Scientist: The target is a DNA-binding response regulator of the OmpR family, from Sphingomonadales: MTFATSPARRSILIVEDEAMIAMMLEEFLETLGHQVRGVAATLTEARDRVRDGGFDLAILDCHLDGEEVWPIAEMLDRADIPFILSSGGAMDEVPAPFAGRPMLAKPYTIGTISDILAASGEK

The starting design is a 75-residue minibinder: SIFYENLLEEIVNGFVAKLIQYFKEGKSDEEVDELAEEYKRIVDERAQGNIAFADLAKGFIDKLAARVKAYKAAQ

Where do they meet?

Colleague: Binder helices 1 and 3 cover a helical stretch of the target that offers nonpolar Met20, Met23, Met24 and Phe28 beside acidic Glu26 and Glu27. Helix 1 also reaches target Phe3, Thr109 and Ile110. All structures and binding effects here are computed, not measured.

Scientist: What does the swap K63R do in binder helix 3?

Colleague: Computed binding goes up sharply, and this becomes the parent sequence. Lysine only rests against target Glu27, whereas arginine forms a salt bridge with it and a hydrogen bond to target Thr31. Its broad guanidinium group probably lets it serve both partners.

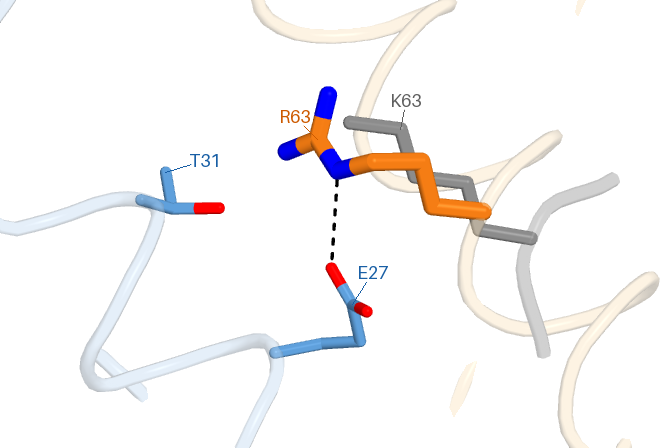
K63R, with the old side chain in gray, the new in orange and target Glu27 and Thr31 in blue. These views use one predicted model apiece and draw its polar contacts as dashes; the discussion ignores those that don't recur across predictions.

Scientist: And N13V, in helix 1?

Colleague: It is expected to hurt badly. Valine still touches target Thr109, but its side chain cannot make asparagine's hydrogen bond to the backbone of target Ile110, a likely reason for the drop.

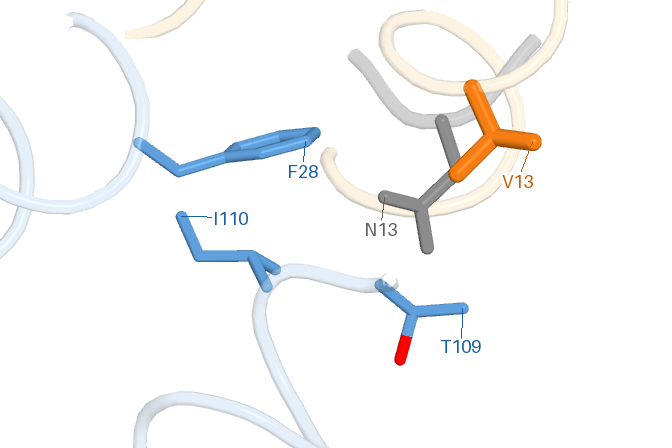
N13V beside target Phe28, Thr109 and Ile110.

Scientist: What about F60I with V68F, both in helix 3?

Colleague: Computed binding goes down. Binder Phe60 lies against target Glu27, Phe28 and Thr31, while isoleucine loses Phe28 and only grazes the others. Binder position 68 keeps target Met20 but loses Met23. Either loss could matter.

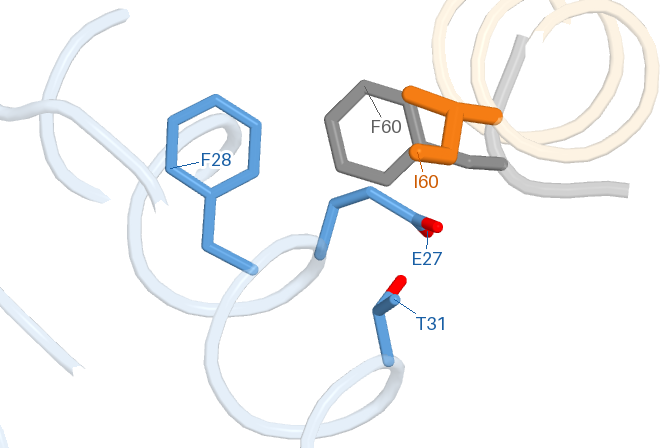
F60I with target Glu27, Phe28 and Thr31.

Scientist: How does the trial of E5I and A52R go?

Colleague: The pair is computed to be unfavorable. In helix 1, isoleucine stays on target Phe3 but lacks glutamate's hydrogen bond to the target Ala4 backbone. Position 52, in helix 3, hardly reaches target Met1 either way. Binder Asn13 also loses its hydrogen bond, so weaker polar anchoring may be responsible.

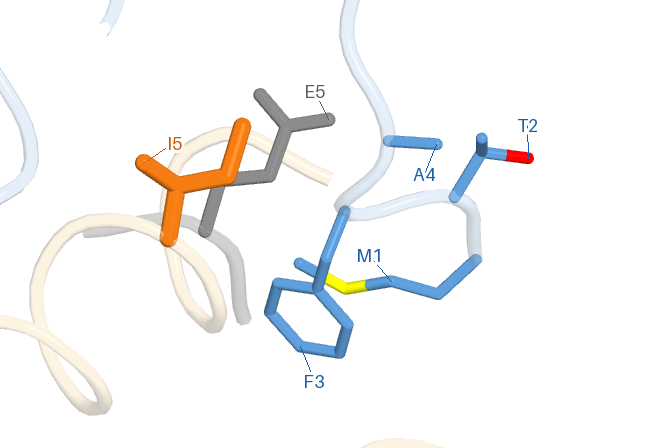
E5I near target Met1 through Ala4.

Scientist: What happens with E9V, in helix 1?

Colleague: Computed binding goes down. Glutamate touches target Phe3, Ile110 and Gly111, while valine retains only Ile110. The hydrogen bond from binder Asn13 disappears again, suggesting that valine unsettles its surroundings.

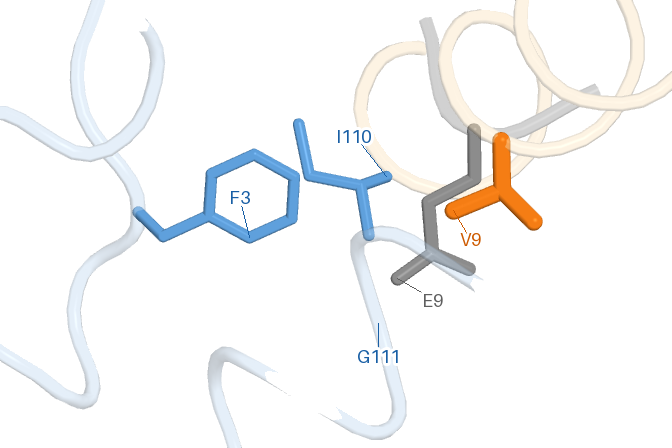
E9V with target Phe3, Ile110 and Gly111.

Scientist: And N13Q together with F60R?

Colleague: Computed binding holds about level, so the parent sequence stays. In a shifted pose, glutamine preserves the hydrogen bond to target Ile110. Arginine trades the ring's packing for a salt bridge to target Glu27 and hydrogen bonds to that residue's backbone and Thr31. Gains and losses may cancel.

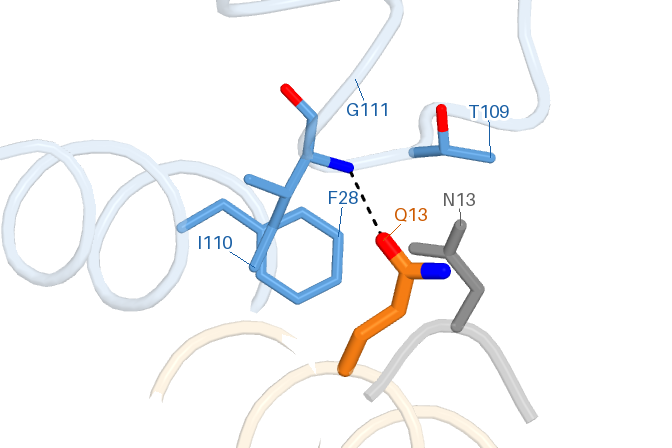
N13Q among target Phe28, Thr109, Ile110 and Gly111.

Scientist: What comes of V16M in helix 1 with R67I in helix 3?

Colleague: They are expected to hurt greatly, and no reliable bound arrangement emerges. In the parent sequence, Val16 sits on target Met24 and Phe28, and Arg67 forms salt bridges with target Glu26, Glu27 and Glu30. Lost charge pairing or crowding by methionine could each contribute.

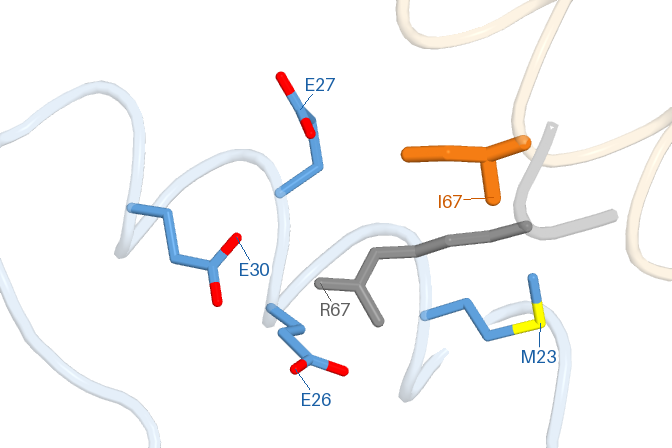
R67I with target Met23, Glu26, Glu27 and Glu30.

Scientist: How about L56K and L64V, in helix 3?

Colleague: That trial is computed to be unfavorable. Lysine leaves target Met1 and adds a hydrogen bond to the target Thr31 backbone. Valine keeps target Glu27 but exchanges Met23 for Met24. Binder Leu19 and Ile20 both come off target Met20, which may outweigh the gains.

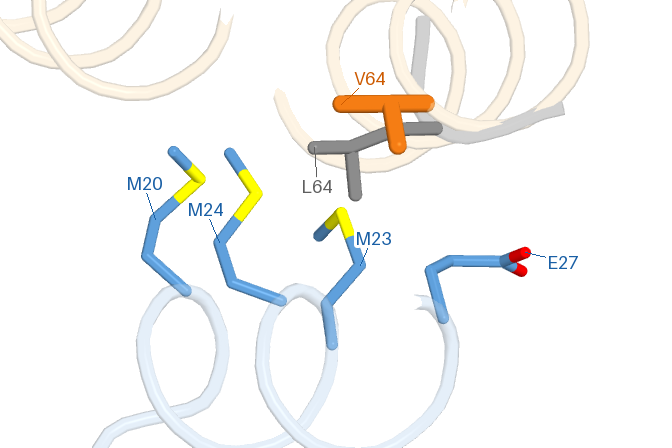
L64V beside target Met20, Met23, Met24 and Glu27.

Scientist: And L64R with Y71L, on the same helix?

Colleague: Computed binding goes down steeply, with no dependable pose. Binder Leu64 normally meets target Met23 and Glu27, and binder Tyr71 covers target Ala19 and Met23. Adding a charge and removing a ring plausibly spoils this largely nonpolar fit.

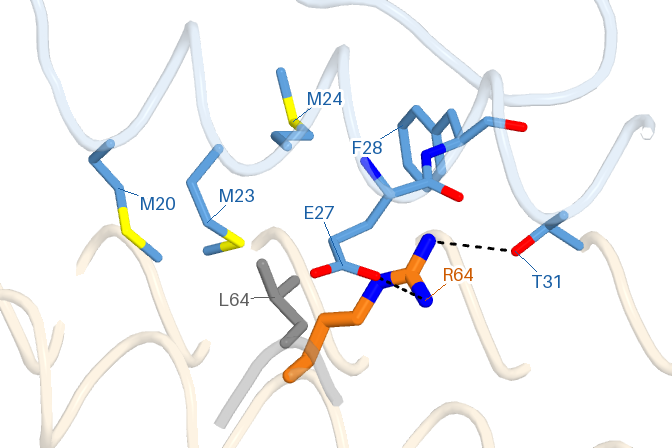
L64R with target residues including Met23, Met24 and Glu27.

Scientist: What does R63Q do alone?

Colleague: It is computed to be highly unfavorable, and the binder's placement becomes uncertain. Glutamine is shorter and neutral, so it cannot replace arginine's salt bridge to target Glu27. Since lysine also trails arginine, both charge and shape seem to count.

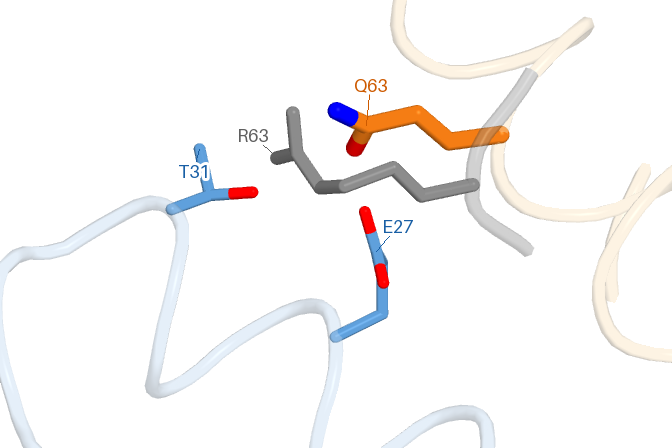
R63Q beside target Glu27 and Thr31.

Scientist: And E5W?

Colleague: Computed binding goes far down. Glutamate contacts target Phe3 and the Ala4 backbone. Tryptophan may be too bulky there, but without a trustworthy pose the contacts cannot settle it.

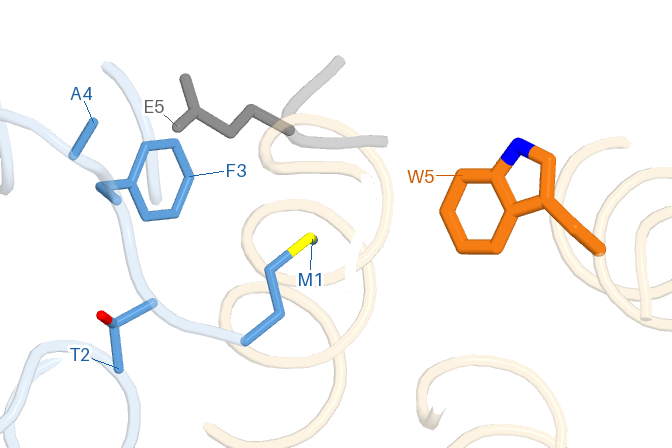
E5W laid onto the earlier design's pose, near target Met1 through Ala4.

Scientist: What about F60S plus L64W?

Colleague: Together they are expected to hurt severely, leaving no convincing complex. Serine removes the ring lying on target Glu27, Phe28 and Thr31, while tryptophan adds bulk where leucine meets target Met23 and Glu27. A gap beside a clash is one possible explanation.

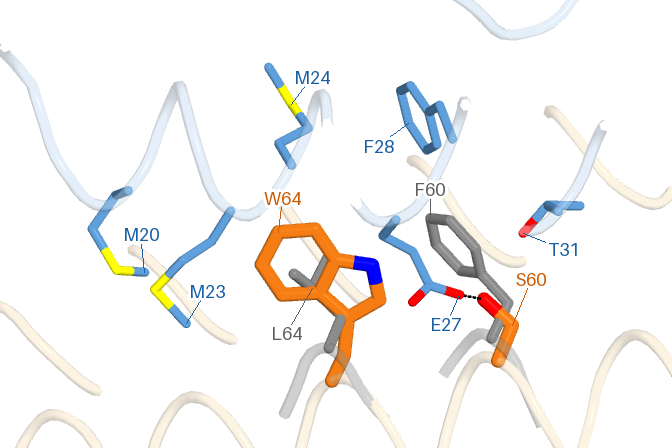
L64W and F60S with target residues including Met23, Glu27, Phe28 and Thr31.

Scientist: How do Y4G and I20M fare, in helix 1?

Colleague: Computed binding goes up, and both join K63R in the parent sequence. Glycine gives up tyrosine's contact with target Met1. The binder's new Met20 touches the target's Met20, as isoleucine does. A flexible side chain might fit better, but the contacts don't explain the gain.

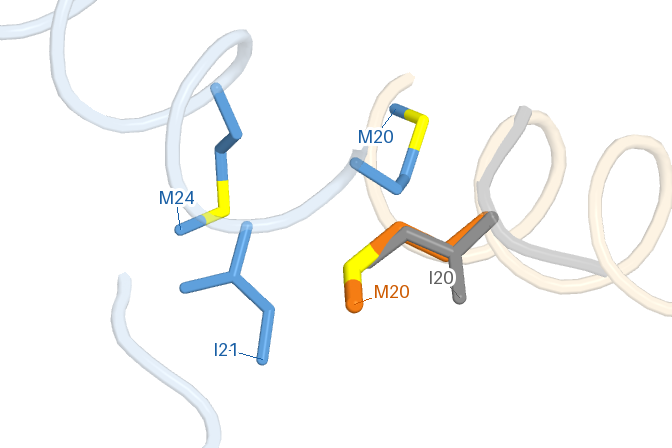
I20M facing target Met20, Ile21 and Met24.

Scientist: What does E9S do with F60I?

Colleague: The pair is expected to help greatly, and both enter the parent sequence. The pose shifts: serine touches target Thr109 and hydrogen-bonds to the backbone of target Ile110, replacing glutamate's bond to Gly111. Isoleucine keeps target Glu27 but releases Phe28. Binder Glu5 and Leu8 settle onto target Ile110, and binder Val12 gains target Met24.

The smaller side chains may let the helices reseat. F60I also belongs to an earlier losing pair, so its value may depend on context, and neither swap earns the credit alone.

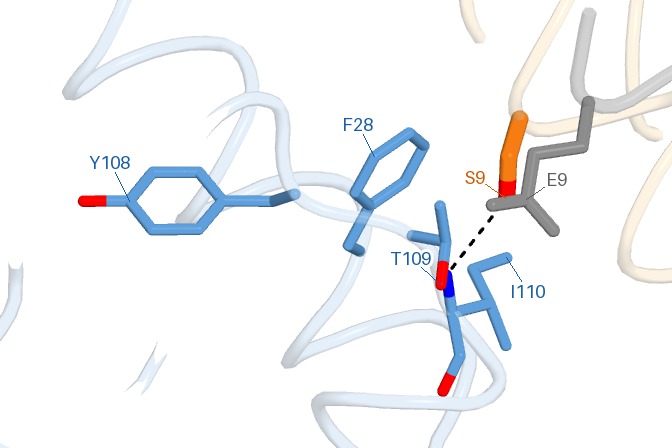
E9S, with the old binder laid onto the new pose, near target Phe28, Tyr108, Thr109 and Ile110.

Scientist: And N13L with R67F?

Colleague: They are computed to be unfavorable. Binder Asn13 now hydrogen-bonds to the target Tyr108 backbone, and binder Arg67 pairs with target Glu26. Leucine touches target Met24 and Pro107, and phenylalanine target Ala19, Met20 and Met23, but this packing apparently cannot repay the lost polar links.

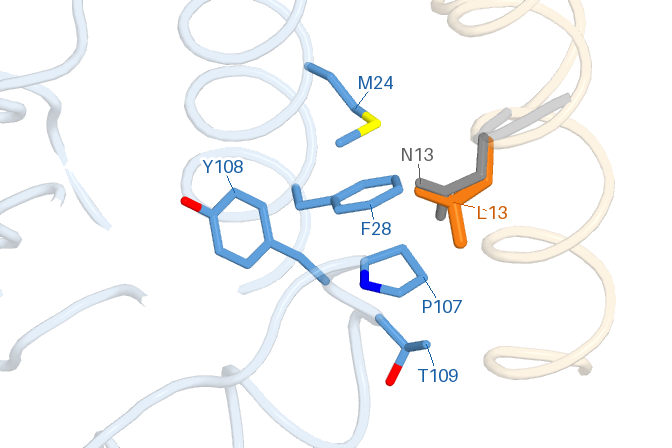
N13L with target residues including Met24, Pro107 and Tyr108.

Scientist: What about V43I, in helix 2, with R67Q?

Colleague: Computed binding goes down heavily, and no pose is credible. Binder Val43 has no lasting target contact, so losing arginine's salt bridge to target Glu26 is the likelier cause, though an effect on the binder's fold remains possible.

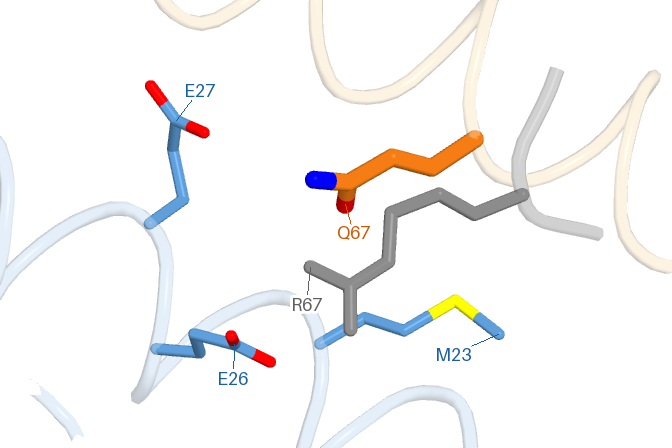
R67Q beside target Met23, Glu26 and Glu27.

Scientist: How does the trial of I60R and R67M turn out?

Colleague: It is computed to be strongly unfavorable, and the binder docks differently. Binder position 60 leaves target Glu27 for a salt bridge with Glu18. Binder position 67 abandons target Met23 and Glu26 for Glu18, Met20, Ile21 and Met24. An arginine at 60 seems no substitute for one at 67.

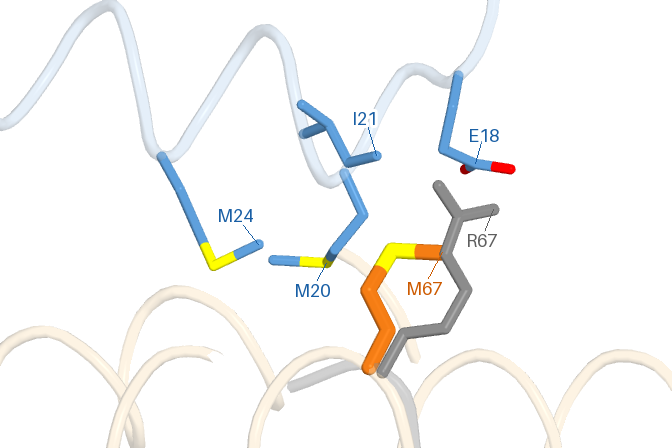
R67M, with the old binder laid onto the new pose, near target Glu18, Met20, Ile21 and Met24.

Scientist: And M20W with I60Q?

Colleague: These are expected to hurt a great deal. The binder's methionine spans target Glu18, Met20 and Ile21, while tryptophan reaches only Met20. Glutamine keeps target Glu27 and adds Phe28, but binder Leu8, Val12 and Phe23 each lose packing, suggesting that helix 1 sits less snugly.

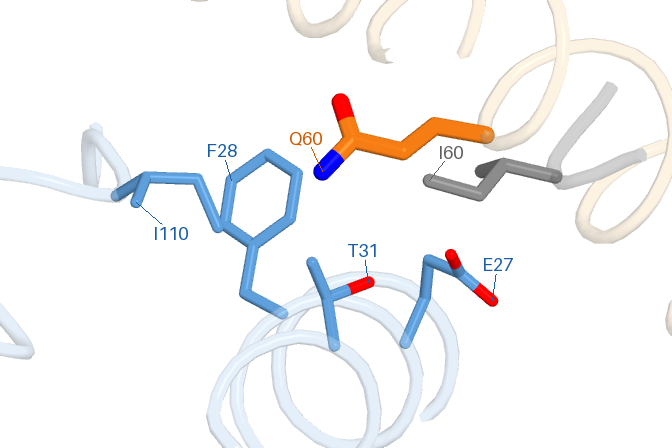
I60Q with target Glu27, Phe28, Thr31 and Ile110.

Scientist: Which design comes out best overall?

Colleague: The one carrying Y4G, E9S, I20M, F60I and K63R. Its computed binding is far above the start's, and its interface is predicted with confidence: SIFGENLLSEIVNGFVAKLMQYFKEGKSDEEVDELAEEYKRIVDERAQGNIAFADLAKGIIDRLAARVKAYKAAQ

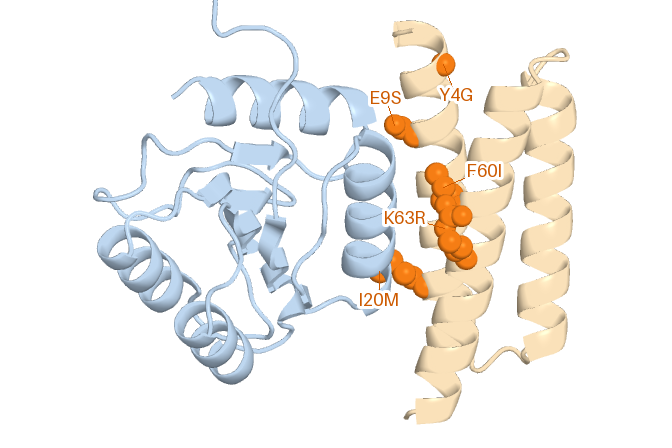
The whole final complex, with the target pale blue, the binder pale orange and side chains that differ from the start as orange spheres.

Scientist: So what does this target want from a binder?

Colleague: The predictions favor arginines at binder positions 63 and 67, facing target Glu27 and Glu26, with the cleanest evidence at 63. In helix 1, they favor compact polar side chains, Ser9 and Asn13, that hydrogen-bond to the target backbone at Ile110 and Tyr108. Binder Val12, Val16, Met20, Leu64, Val68 and Tyr71 supply hydrophobic cover for the target's methionine patch, while isoleucine at binder position 60 does well in Ser9's company.

They disfavor neutral residues at binder positions 63 and 67, nonpolar ones at 5 and 13, valine at 9, and tryptophan at 20 or 64, though several of these lessons rest on paired swaps. Extra packing is not expected to help when it costs those salt bridges and hydrogen bonds.